# Design review: a nanobody against a Natronoarchaeaceae thioredoxin

The starting design is a 116-residue nanobody modelled against a thiol-disulfide isomerase or thioredoxin from Natronoarchaeaceae. Every structure and binding outcome here is computed, and none is measured.

Target: MTVTLKDFYADWCGPCKTQDPILEEIEEEWEDRFDLEKVNVDEQQDIANEYQVRSLPTLIVENEDGIVERFVGVTQREDIEDALESAGA

Starting nanobody: EVQLVESGGGLVQAGGSLGLSCSASGLIFPPIIMGWYRQAPGKQREFVARIKIDGSTEYADTVKGRFTISRDNAKNTVYLQMNSLKPEDTAVYYCSSIDWDMAFYWGQGTLVTVSS

Numbering is sequential along each chain, not by an antibody scheme. The nanobody's CDR3 lays I98, M102 and F104 against target W12, while the backbones of M102 and F104 hydrogen-bond to those of target L56 and R54, respectively. Framework residues Y37 and R45 rest on target D42 and Q45. Each round mutates the template, meaning the best design so far.

## Round 1: I98D and D101Y

Binder I98 lies against target W12, and D101 grazes target S55. The mutations are predicted to make the nanobody bind far worse. No reliable complex emerges, possibly because a charge suits the indole ring poorly, though Y101 may contribute.

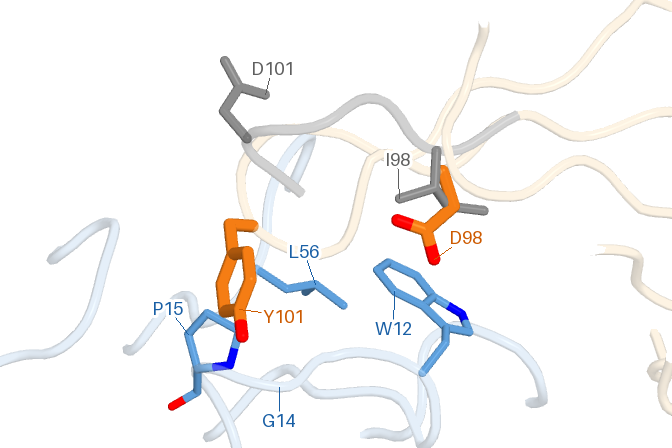
I98D and D101Y laid onto the template's pose near target W12, G14, P15 and L56, with old side chains gray, new ones orange and target residues blue. Only one of the repeated predictions is pictured each time, with dashes for its possible hydrogen bonds; the text follows the consensus of the predictions, so the two can differ.

## Round 2: I33L and I98S

Both isoleucines meet target W12, I33 only lightly. Against the template, this pair likely loses heavily on predicted binding. The placement becomes uncertain, perhaps because the small, polar serine covers less of the ring.

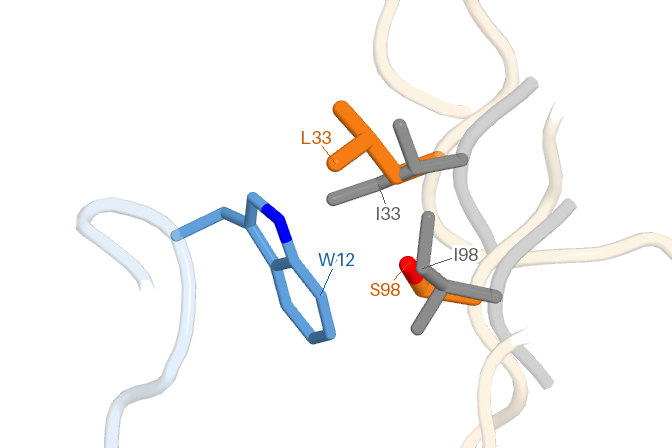
I33L and I98S beside target W12.

## Round 3: A103E and F104P

Binder A103 brushes target R54 and S55, while F104 contacts target W12, V41 and V53 through L56. The variant's predicted affinity decreases sharply, with no dependable pose. Proline lacks an amide hydrogen and may disrupt the backbone pairing with R54, but its effect is not separable from the glutamate's.

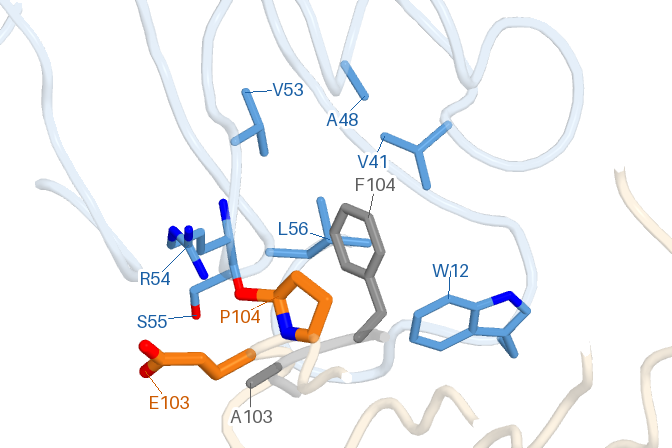
A103E and F104P with target W12, V41 and V53 through L56.

## Round 4: R50V and M102D

Binder R50 skims target W12 and D42, and M102 covers target W12 and P15. The computed consequence for complex formation is a large loss. The model finds no convincing arrangement, plausibly because a carboxylate meets a nonpolar patch and a charge complementary to D42 disappears.

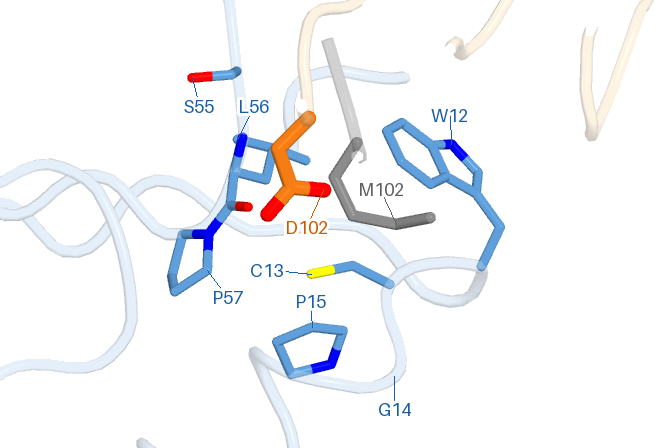
M102D laid onto the template's pose near target W12, P15 and L56.

## Round 5: I98F and A103V

Binder I98 touches target W12, and A103 sits at the edge of target R54 and S55. It would seem that these mutations leave predicted affinity far lower. Both add bulk, so crowding is possible, but no trustworthy pose confirms it.

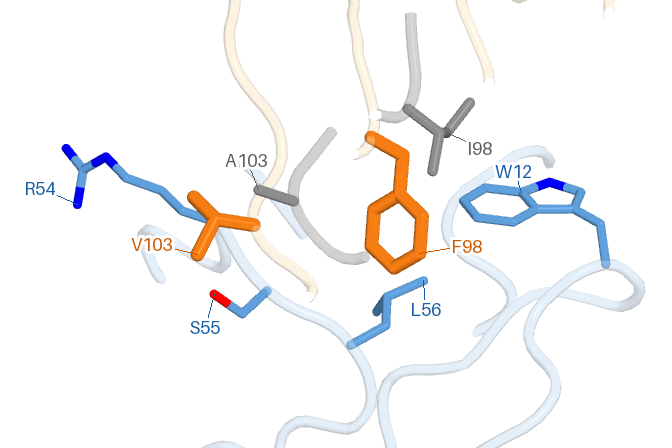
I98F and A103V with target W12, R54, S55 and L56.

## Round 6: I33V and D101S

Binder I33 and D101 make only glancing contact, with target W12 and S55 respectively. In simulations, the variant is predicted to bind much less favorably than the template and has no well-defined pose. Such light contacts do not explain the result, and the starting design remains the template.

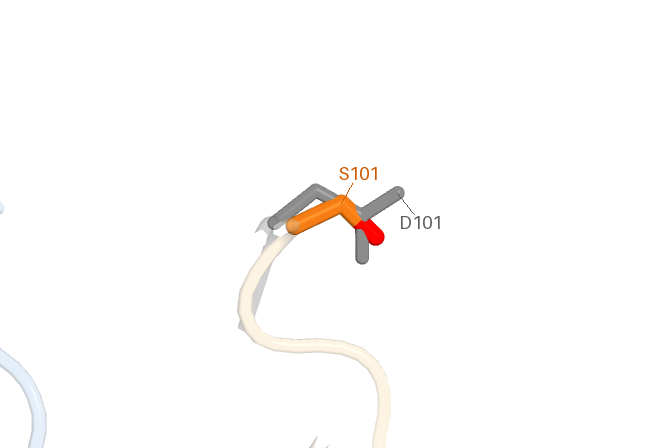
D101S, with no target residue close enough to draw.

## Round 7: A103T

Binder A103 lightly touches target R54 and S55. Threonine is predicted to make the nanobody bind better, and T103 enters the template. The contacts stay just as light, so the cause is unclear; a β-branched residue may favor an extended backbone here.

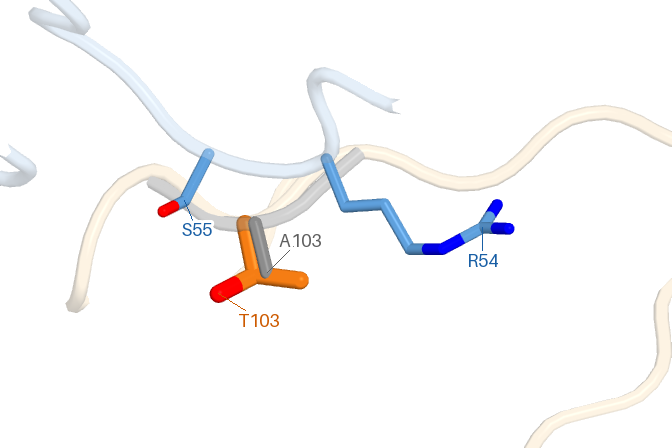
A103T beside target R54 and S55.

## Round 8: K52F

Binder K52, in CDR2, has no lasting target contact. Against the template, K52F likely loses on predicted binding. F52 makes no lasting contact either, while binder F104 loses its hold on target W12 and V41, suggesting an indirect shift in fit.

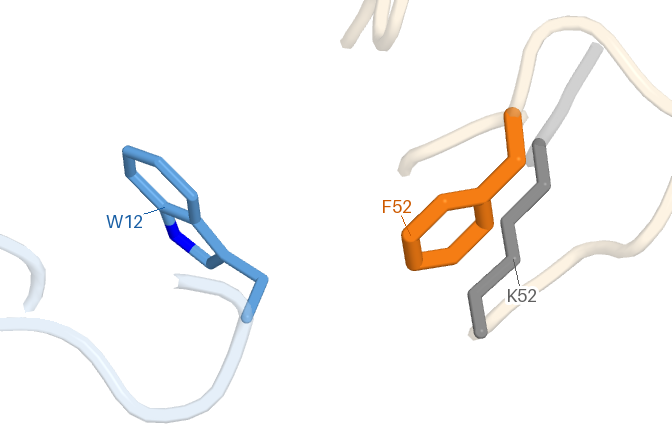
K52F near target W12.

## Round 9: K52F and F104M

Binder K52 stands clear of the target, whereas F104 spans target W12, V41 and V53 through L56. Predicted affinity is roughly maintained, and the template stays.

M104 keeps the backbone bond but gives up V41 and S55, while binder F52 and R50 settle against W12. Since K52F alone is unfavorable, methionine appears to compensate, perhaps through its flexibility.

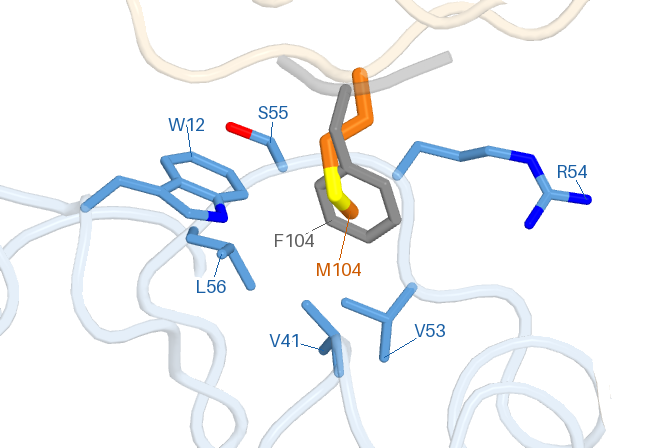
F104M with target W12, V41 and V53 through L56.

## Round 10: I33R and F104E

Binder I33 grazes target W12, and F104 fills the space between it and target V53 through L56. The computed consequence for the complex is a large loss. No credible pose remains, possibly because both mutations bring charge to a largely nonpolar surface.

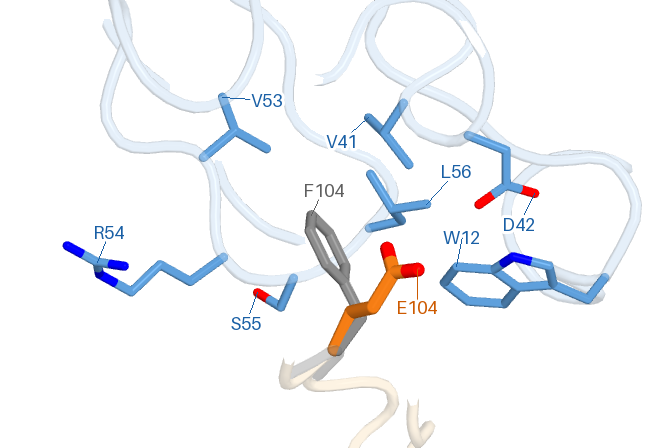
F104E laid onto the template's pose near target W12, V41, D42 and R54.

## Round 11: W100D

Binder W100 has no persistent target contact. It would seem that W100D leaves predicted affinity lower, so it is set aside. D100 also stays clear, while binder Q44 gains contact with target D46 and R50 with target W12. These additions do not explain the decline.

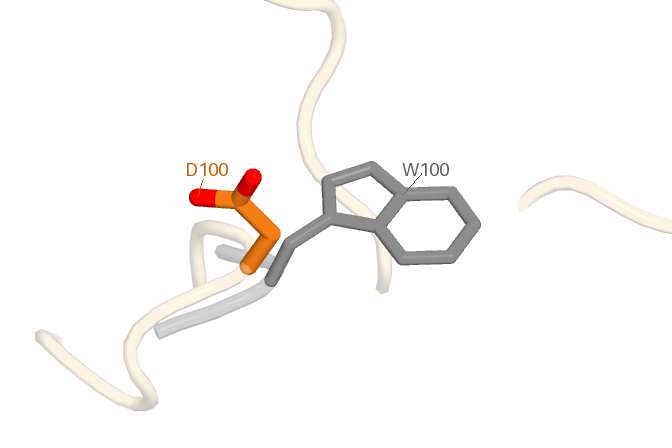
W100D, with no target residue within drawing range.

## Round 12: M102W and F104M

Binder M102 covers target W12, C13 and P15, and F104 reaches target W12, V41 and V53 through L56. In simulations, the variant is predicted to bind more favorably than the template, and it becomes the new template.

W102 covers the same patch, plausibly more fully with its broad ring. M104 narrows to W12, R54 and L56, and both backbone bonds survive. Binder T103 now hydrogen-bonds to target S55, the backbone of binder R45 bonds to target Q45, and R50 leans on W12. The credit belongs to the pair.

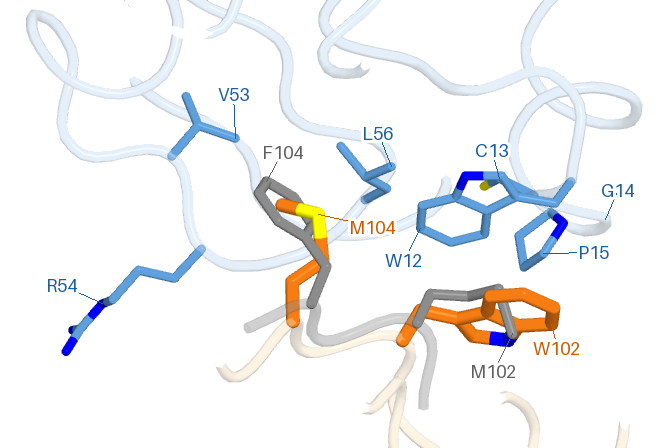
M102W and F104M with target W12, C13, P15, R54 and L56.

## Round 13: F29E and W102M

Binder F29 has no stable target contact, while W102 rests on target W12, C13 and P15. The mutations are predicted to make the nanobody bind worse. M102 keeps those contacts and adds L56, but the hydrogen bonds from binder R45 and T103 vanish. Tryptophan may help seat the interface, although E29, still out of contact, could share responsibility.

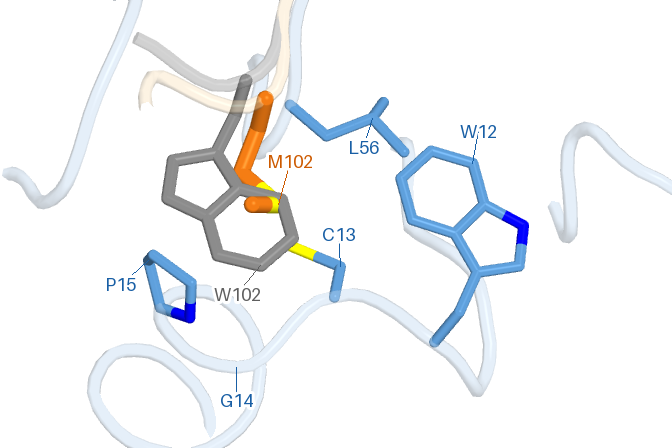
W102M with target W12, C13, G14, P15 and L56.

## Round 14: R50E and I98Y

Binder R50 now forms a salt bridge with target D42 and, like I98, touches target W12. Against the template, the pair likely loses badly on predicted binding. The pose is unresolved; E50 could repel D42, and Y98 could crowd W12.

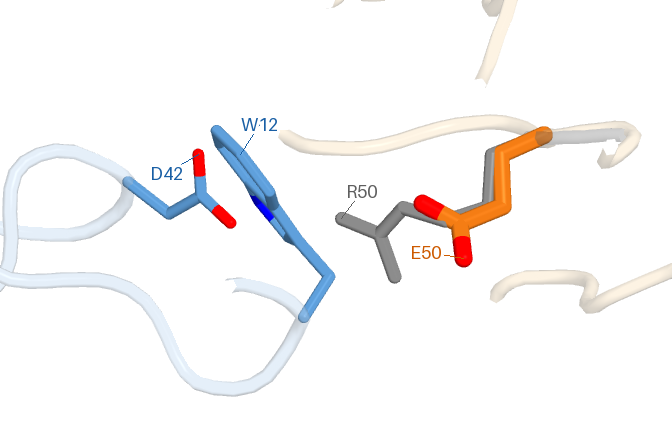
R50E laid onto the template's pose beside target W12 and D42.

## Round 15: R50V and W102I

Binder R50 links target W12 and D42, and W102 covers target W12, C13 and P15. Predicted affinity decreases steeply, with no settled pose. Valine cannot form the salt bridge, and isoleucine may cover the patch poorly.

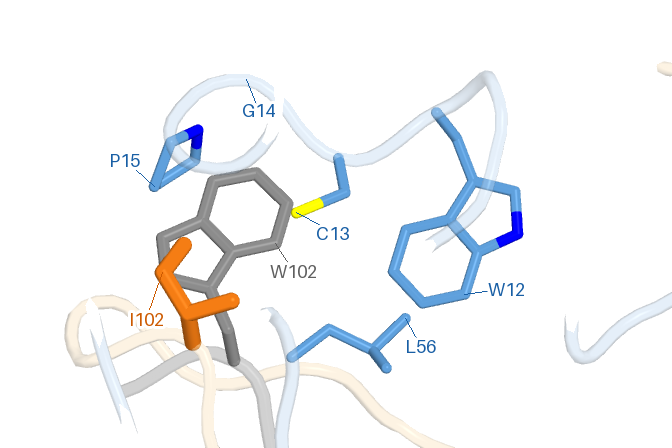
W102I with target W12, C13, G14, P15 and L56.

## Round 16: I98V and W100D

Binder I98 lies against target W12, while W100 stays off the target. The computed consequence for complex formation is a gain, and both mutations join the template.

V98 still touches W12, and D100 remains out of contact. W100D alone is unfavorable in round 11, which hints that the smaller valine fits better, but the template has since changed.

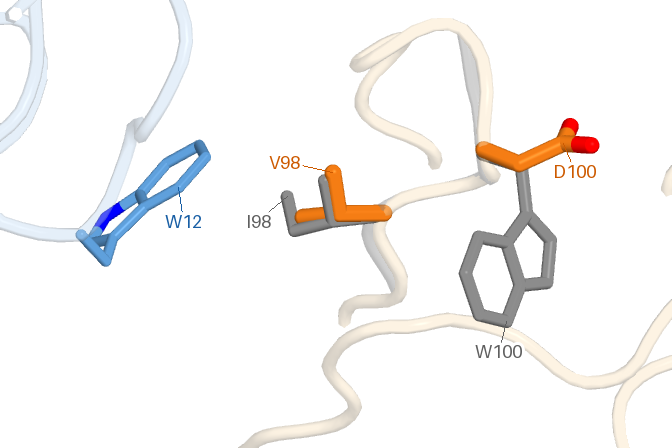
I98V and W100D near target W12.

## Round 17: R50S and V98T

Both binder residues contact target W12, and R50 also pairs with target D42. It would seem that the mutations leave predicted affinity much lower, without a reliable pose. Threonine resembles valine in shape, so its polarity, the missing salt bridge or both may be responsible.

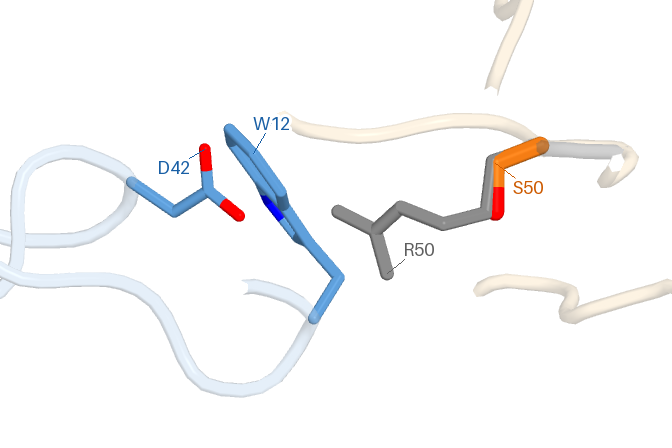
R50S laid onto the template's pose beside target W12 and D42.

## Round 18: R50L and M104L

Binder R50 contacts target W12 and D42, and M104 contacts target W12, R54 and L56. In simulations, the variant is predicted to bind far less favorably than the template.

Both leucines touch W12, and the backbone bond to R54 persists. However, the salt bridge, the packing against R54 and L56, and binder R45's hydrogen bond all disappear. Covering W12 alone appears insufficient.

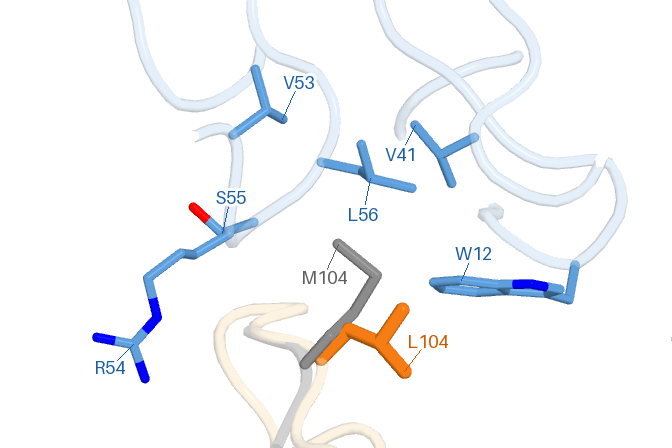
M104L with target W12, V41 and V53 through L56.

## Round 19: I33W and R50M

Binder I33 and R50 both rest against target W12, with R50 also bridging to target D42. The mutations are predicted to make the nanobody bind far worse. No firm pose emerges; tryptophan may crowd the site, and methionine cannot replace arginine's charge.

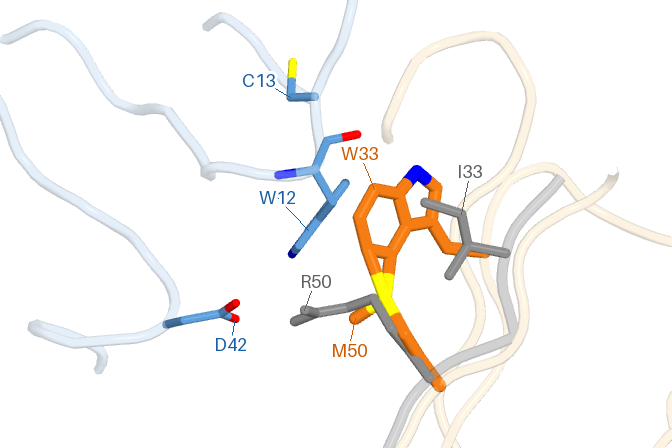
I33W and R50M laid onto the template's pose near target W12, C13 and D42.

## The final design

The best design comes from round 16 and carries I98V, W100D, M102W, A103T and F104M. Its predicted binding is far better than the start's, and its interface is confidently modelled.

Final nanobody: EVQLVESGGGLVQAGGSLGLSCSASGLIFPPIIMGWYRQAPGKQREFVARIKIDGSTEYADTVKGRFTISRDNAKNTVYLQMNSLKPEDTAVYYCSSVDDDWTMYWGQGTLVTVSS

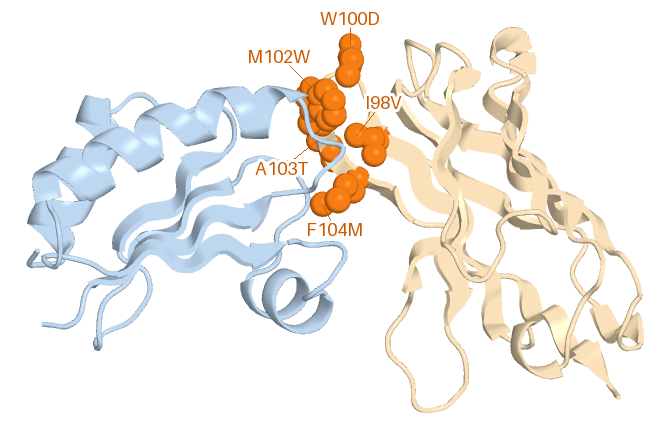
The final complex, with the target pale blue, the binder pale orange and the mutated side chains as orange spheres.

## What this target wants

The predictions favor enclosing target W12 with binder I33, R50, V98, W102 and M104. Position 98 suits a compact, branched hydrocarbon. Position 102 suits tryptophan, which extends over target C13, G14 and P15, and position 104 accepts methionine or phenylalanine.

Polar contacts frame this core. The models favor backbone pairing of binder 102 and 104 with target L56 and R54, and threonine at 103 bonding to target S55. Binder R50 and Y37 engage target D42, while framework Q44 and R45 hydrogen-bond to target E43 and Q45.

The predictions disfavor replacing I33 or R50, polar or aromatic residues at 98, acids at 102 or 104, and proline at 104. Each warning comes from paired mutations, so the individual costs remain uncertain.